Engineer: The target is an actinomycete Holliday junction resolvase, an enzyme that cuts four-way DNA junctions. Its site is a largely hydrophobic surface of helices and strands, edged with polar residues.

Target sequence: MPSFQQRKAVGDAHEKRVAEELALRGWDVSPWGQGVLTEAVRVALRGTGSSLRWTPDLVAAKDRQVFLIDCKSRMTSRITQRHAVERAAVMAHLQLAAWTQLPICYVFDNLDVLTPLDVLMLGRTGPQPVAGSGSPYHLVPTRRSLAFDDVFGTTQQLHTPELGAA

Starting minibinder: KFSWKFMFLRVFEAIDDDEEVKELVSEVENSDSPTMEEVVEDALKLAKLLLKFAEKNGKSPEYIKKLKILIKVLEQFLAVLKAR

Modelled complex:
């Protein structure tokens, strides 16, 4: 089983990759909510029951569009080809989207995109977690996902530089 | 292009592949509903219409359950939008 530090490093790397992919497509990206909290604060929030424990990682803006983005690391089964999101997170994100009037997107390891409504409606409830105190996951077939480029655009290709070593 | 209408309406076609559903979704998508509140109201009306049709025509229990969940979510969404 990977250590806590290893799981955190994987999550941080995925968040950085998502921010970089958005930037390549012309989005201005800022860490926000979970993306700026220290680990001690995240742990404390999980103990309170506050909806703030579910705040997304990034805010991305381009032209007149703004998205809240929650980066989902290691939440995709390669065997079953399903993405997983906790039902409690989905419900909190639906409330947040209504309050902020900003769309929320989950971005998975392969850059698949789902919204909270997609997860709720296109998925099915998975097994109850072993601990019994967590919420069940929604499992969504990966083929139901939106492509990252369809949501956020394609890379800005002004020139395809060959090595310009002339 | 991704929009509020696309976000709320795509689930209808994903739940039901029926061409009649696609036509109804298209009618809502083409309406002048520029705010999220208006989009949610239109989506809620569509979900209720589809539920009524589904119950009358004996659609599967799973399909009916999904529509009931969607209606509850949209009603809660709309309540938040109106409260703020």
């Amino acid at each position: 089983m990977p250590s806590f530090q290893q799981r955190k490093a994987v999550g941080d790397a995925h968040e950085k990759r998502v921010a970089e992919e958005l930037a390549l497509r012309g989005w201005d990206v800022s860490p926000w909510g979970q993306g700026v909290l220290t680990e001690a604060v995240r742990v404390a929030l999980r103990g309170t029951g506050s909806s703030l424990r579910w705040t997304p990682d990034l805010v991305a803006a381009k032209d007149r569009q703004v998205f809240l983005i929650d980066c989902k690391s290691r939440m995709t089964s390669r065997i079953t080809q399903r993405h997983a999101v906790e039902r409690a997170a989905v419900m909190a994100h639906l409330q947040l989207a209504a309050w902020t009037q900003l769309p929320i997107c989950y971005v998975f390891d392969n850059l698949d995109v789902l919204t909270p409504l997609d997860v709720l409606m296109l998925g099915r409830t998975g097994p109850q977690p072993v601990a019994g105190s967590g919420s069940p996951y929604h499992l969504v077939p990966t083929r139901r996902s939106l492509a990252f480029d369809d949501v956020f655009g394609t890379t800005q290709q002004l020139h395809t530089p060959e090595l310009g070593a002339a | 292009k991704f929009s509020w209408k696309f976000m709320f309406l795509r689930v209808f076609e994903a739940i039901d592949d029926d061409e009649e559903v696609k036509e109804l979704v298209s009618e809502v998508e083409n309406s002048d509903s520029p705010t999220m509140e208006e989009v949610v109201e239109d989506a809620l009306k569509l979900a209720k219409l589809l539920l009524k049709f589904a119950e009358k025509n004996g659609k599967s229990p799973e399909y009916i359950k999904k529509l009931k969940i969607l209606i509850k979510v949209l009603e809660q969404f709309l309540a938040v939008l109106k409260a703020r």

Analyst: Every structure and outcome here is a model's prediction, untested by experiment. Replacements are always in the binder, and the partners they contact are the target's.

Engineer: What about methionine 7 to isoleucine, arginine 10 to tyrosine and isoleucine 69 to alanine?

Analyst: That design is far inferior to the start by the score, with no reliable placement. Tyrosine cannot reproduce Arg10's salt bridge to target Asp118, a possible cause, though the other replacements also disturb packing residues.

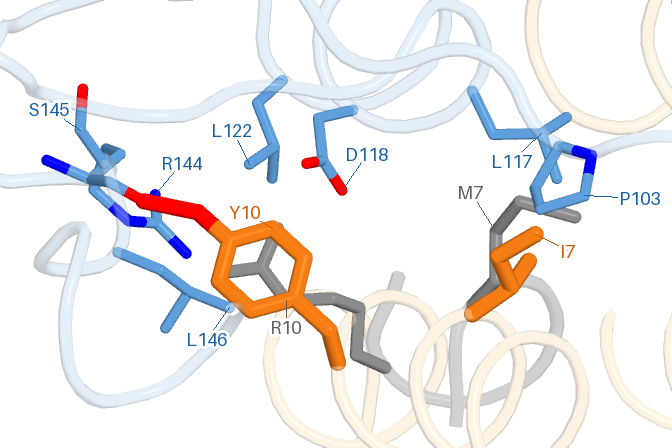
Arginine 10 to tyrosine and methionine 7 to isoleucine near target Asp118 and Pro103, with old side chains gray, new ones orange and target residues blue. Here and below, any dashes link polar atoms that lie close in one sampled model; some don't hold up in repeat predictions, and the text doesn't count them.

Engineer: And phenylalanine 6 to lysine with valine 11 to methionine?

Analyst: Inferior by the score. Lys6 gives up the packing on Leu146. Met11 reaches Asp118 while binder Arg10 stops packing there, which may reflect crowding.

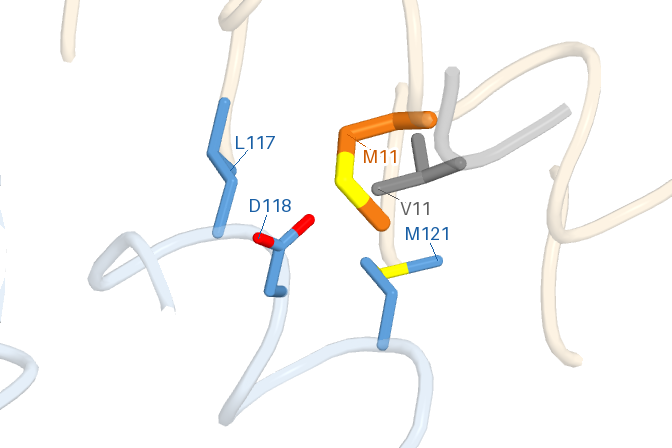
Valine 11 to methionine beside target Leu117, Asp118 and Met121.

Engineer: Lysine 66 to tryptophan and phenylalanine 77 to glutamate?

Analyst: The result is far inferior, and its position is uncertain. Lys66 hydrogen-bonds to the backbone of Met121 and Gly123, while Phe77 covers Ala97 and Ala98. Losing that flexible donor or putting charge against the alanines could each be costly.

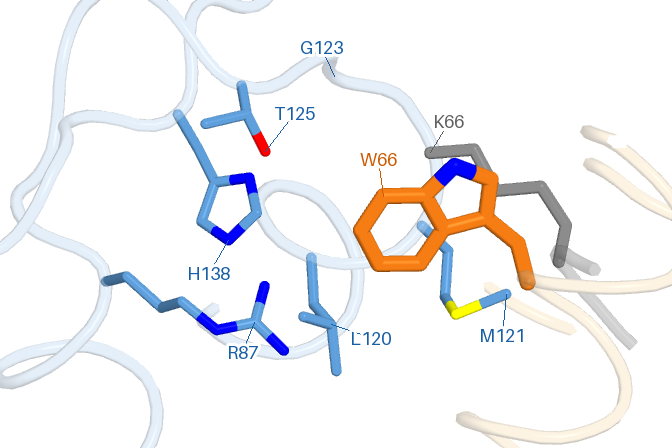
Lysine 66 to tryptophan, overlaid on the earlier pose, near target Met121 and Gly123.

Engineer: Phenylalanine 6 to isoleucine, phenylalanine 8 to tyrosine and alanine 14 to tyrosine?

Analyst: By the score, far inferior. Ile6 only grazes Leu146, and Tyr8 still meets Leu117. Tyr14 lies against Leu122 and Arg144 without alanine's backbone hydrogen bond to Arg144. These shifts hardly explain so large a drop.

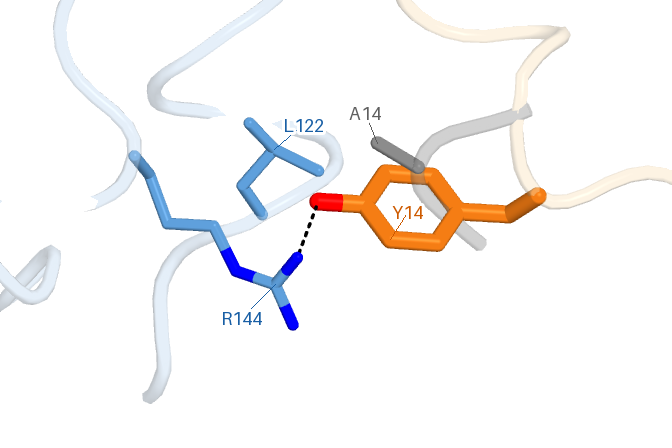
Alanine 14 to tyrosine beside target Leu122 and Arg144.

Engineer: How do phenylalanine 2 to leucine, phenylalanine 8 to histidine and valine 80 to isoleucine fare?

Analyst: They are inferior together. Phe2 nestles against Phe67, Leu146 and Val151, a patch the smaller leucine scarcely reaches. His8 loosens from Leu117, while Ile80 keeps valine's partners. Weaker hydrophobic packing is the likely cost.

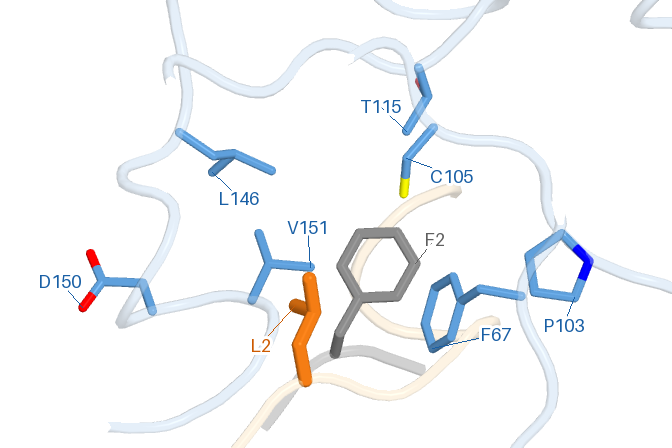
Phenylalanine 2 to leucine near target Phe67, Leu146 and Val151.

Engineer: Phenylalanine 2 to tyrosine, aspartate 16 to threonine and arginine 84 to glutamine?

Analyst: This design is inferior by the score. Tyr2 loses Leu146, perhaps because its hydroxyl suits the oily patch poorly, and binder Ala14 loses its contacts. Position 16 stays off the interface, while Gln84 gains hydrogen bonds to Gln101 and the Trp99 backbone.

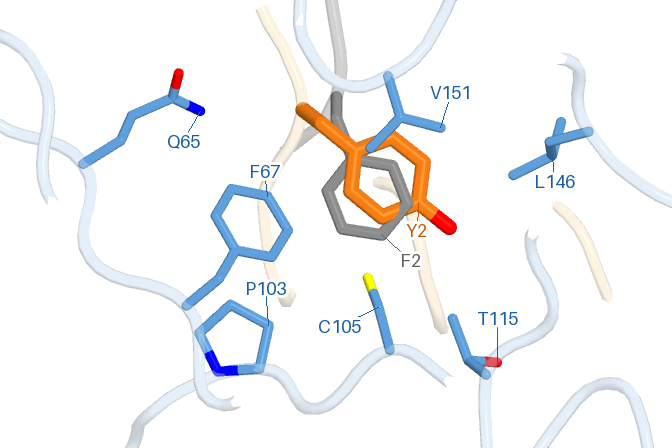
Phenylalanine 2 to tyrosine near target Phe67, Leu146 and Val151.

Engineer: Isoleucine 69 to glutamate with valine 80 to isoleucine?

Analyst: Superior to the start by the score, so both carry forward in the best design so far. In the binder's fourth helix, Glu69 still packs on Leu120 and adds a salt bridge to Arg87. The larger Ile80 adds Gln95 to its partners Ala98 and Trp99. Either could contribute.

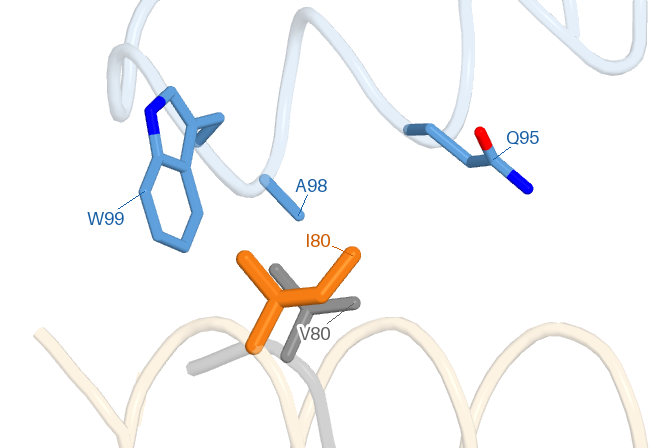
Valine 80 to isoleucine beside target Gln95, Ala98 and Trp99.

Engineer: Phenylalanine 6 to leucine, valine 11 to alanine and leucine 81 to phenylalanine?

Analyst: That is inferior to the best design so far. Leu6 lets go of Leu146, and Ala11 offers Leu117 and Met121 less hydrophobic surface. Phe81 adds contact with Ala98, apparently without compensating.

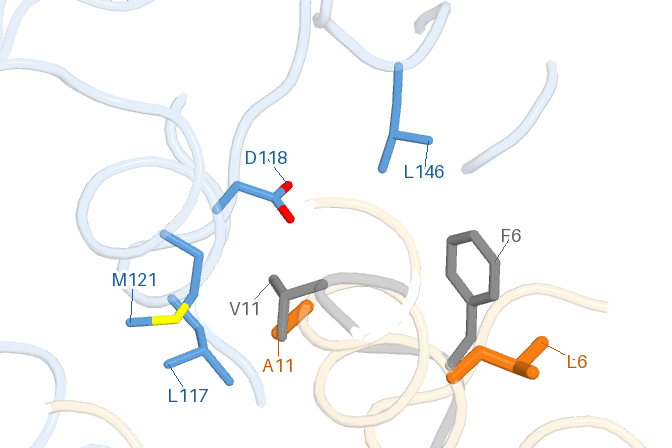
Valine 11 to alanine and phenylalanine 6 to leucine near target Leu117, Met121 and Leu146.

Engineer: Arginine 10 to glutamine and phenylalanine 77 to tyrosine?

Analyst: The score rates it inferior. Neutral Gln10 hydrogen-bonds to Asp118 but forfeits the salt bridge, the Arg144 backbone bond and the Leu146 packing. Tyr77 keeps Ala97 and Ala98, so suspicion falls on position 10.

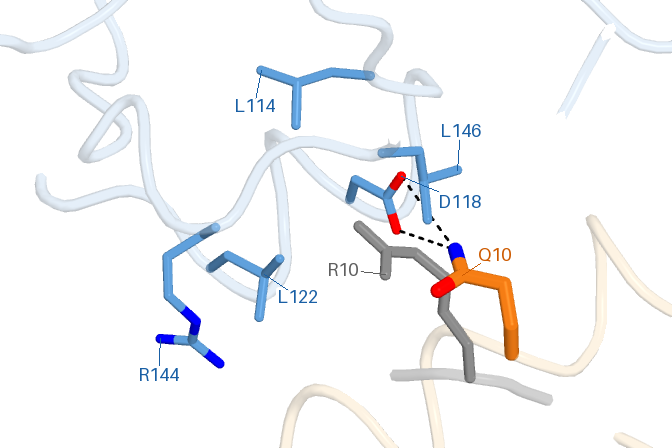
Arginine 10 to glutamine near target Asp118, Arg144 and Leu146.

Engineer: Methionine 7 to glutamine, glutamine 76 to asparagine and arginine 84 to glutamine?

Analyst: This one is superior, and becomes the best design so far. Gln84 keeps arginine's bond to the Trp99 backbone and adds bonds to Gln101 and the Ala98 backbone, fitting for an amide that both donates and accepts. Gln7 loosens from Pro103 and Thr115, and Asn76 brushes Gln95. Gln84 also appears in an inferior design, so credit is uncertain.

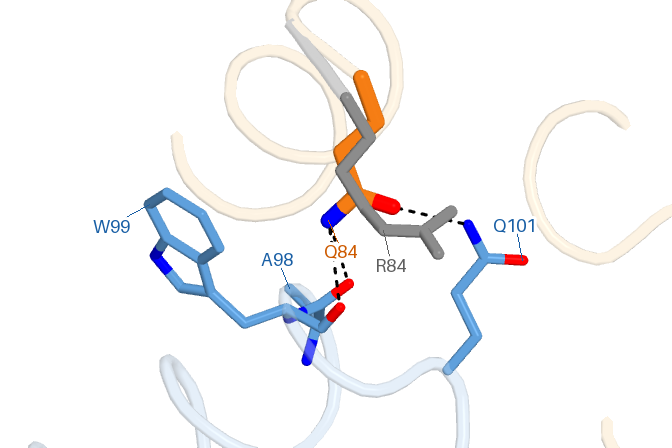
Arginine 84 to glutamine beside target Ala98, Trp99 and Gln101.

Engineer: Phenylalanine 8 to tryptophan and valine 11 to isoleucine?

Analyst: By the score, the pair is inferior. Trp8 stays on Leu117, and Ile11 extends to Asp118 and Leu122. The contacts give no clear reason, though the extra bulk may fit poorly.

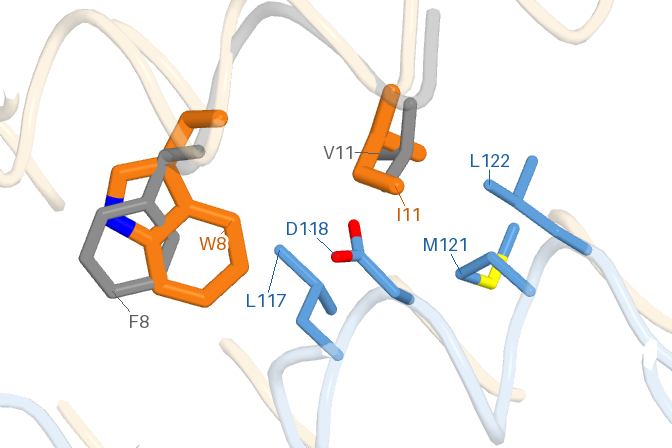
Valine 11 to isoleucine and phenylalanine 8 to tryptophan near target Leu117 and Met121.

Engineer: Valine 28 to phenylalanine with methionine 36 to asparagine?

Analyst: Superior by the score, and both join the best design so far. In the third helix, Asn36 hydrogen-bonds to Gln101, where methionine only packed. Phe28 has no lasting target contact, so any effect is probably indirect. Meanwhile, binder Phe2 gains Pro103 and binder Trp4 shifts toward Ala98.

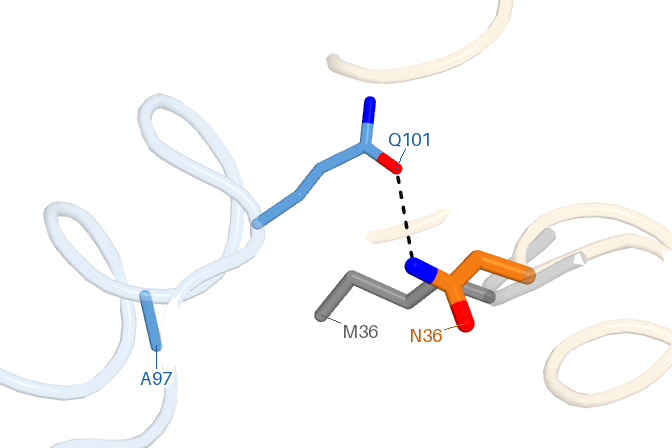
Methionine 36 to asparagine beside target Ala97 and Gln101.

Engineer: Tryptophan 4 to isoleucine, aspartate 16 to threonine and leucine 81 to alanine?

Analyst: Roughly level by the score, and not retained. Ile4 abandons Ala97, Ala98 and Gln101, Ala81 hardly reaches Gln101, and Thr16 stays clear. Binder Asn36 and Gln84 also lose their bonds to Gln101. The contacts leave this tolerance unexplained.

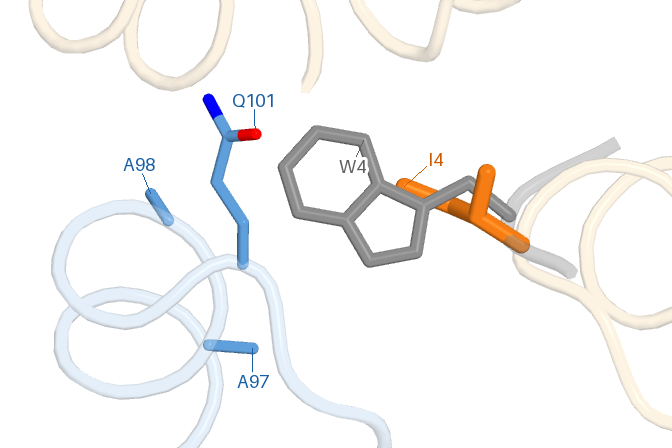
Tryptophan 4 to isoleucine near target Ala97, Ala98 and Gln101.

Engineer: Arginine 10 to tryptophan and asparagine 76 to threonine?

Analyst: The design is inferior. Trp10 keeps Leu146 but loses the Asp118 salt bridge and Arg144 backbone bond, probably a greater loss than position 76's faint touch on Gln95.

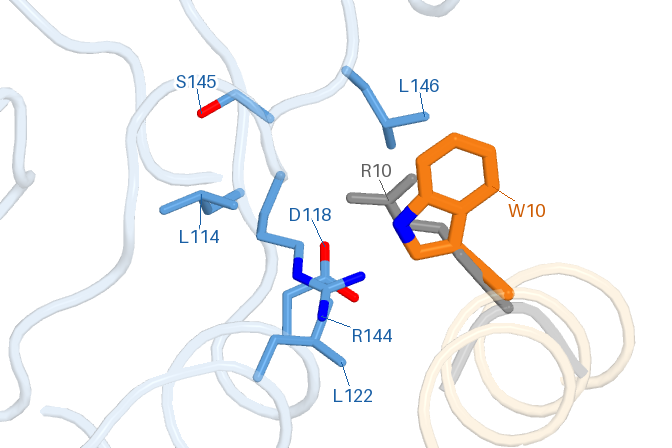
Arginine 10 to tryptophan near target Asp118, Arg144 and Leu146.

Engineer: Alanine 14 to isoleucine and glutamate 62 to leucine?

Analyst: About equal by the score, so neither is kept. Ile14 packs on Leu122 and Arg144, which alanine only skims, and Leu62 grazes Arg124. Binder Lys66 trades its backbone partner Met121 for Leu120. The added packing brings no evident benefit.

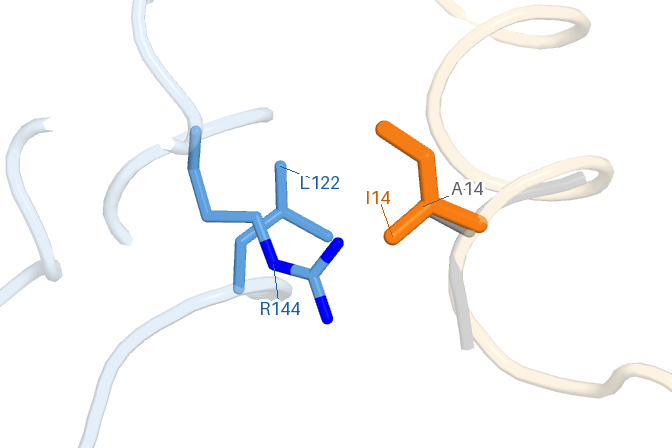
Alanine 14 to isoleucine beside target Leu122 and Arg144.

Engineer: Which design is best overall?

Analyst: The one carrying Gln7, Phe28, Asn36, Glu69, Asn76, Ile80 and Gln84. It is far superior to the start by the score, with a confidently predicted interface.

Final sequence: KFSWKFQFLRVFEAIDDDEEVKELVSEFENSDSPTNEEVVEDALKLAKLLLKFAEKNGKSPEYIKKLKELIKVLENFLAILKAQ

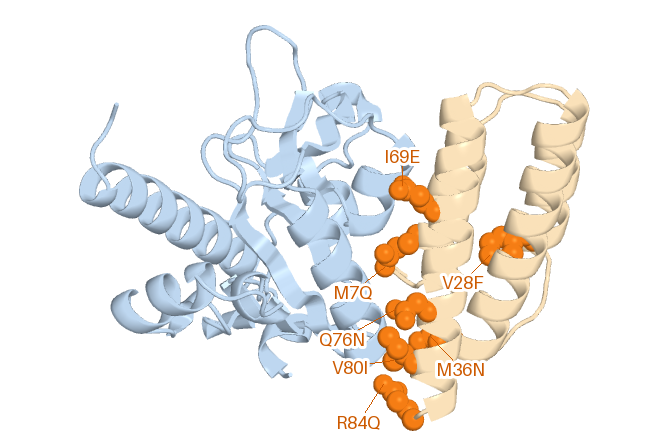
The final complex, target pale blue and binder pale orange, with side chains that differ from the start as orange spheres.

Engineer: What does this target want from a binder?

Analyst: The predictions favor hydrophobic packing bordered by matched polar groups, though grouped replacements leave individual credit uncertain. For packing, they favor binder Phe2 against Phe67, Leu146 and Val151, Phe8 and Val11 over Leu117, Phe77 on Leu94 and Ala98, and Ile80 beside Trp99. For polar contacts, they favor binder Arg10 pairing with Asp118, Glu69 with Arg87, Lys66 donating to the backbone around Met121, and amides at 36 and 84 facing Gln101.

They argue against removing the charge at binder position 10, adding charge at 77, resizing 11, placing large rings at 14 or 66, or replacing the phenylalanines at 2, 6 and 8.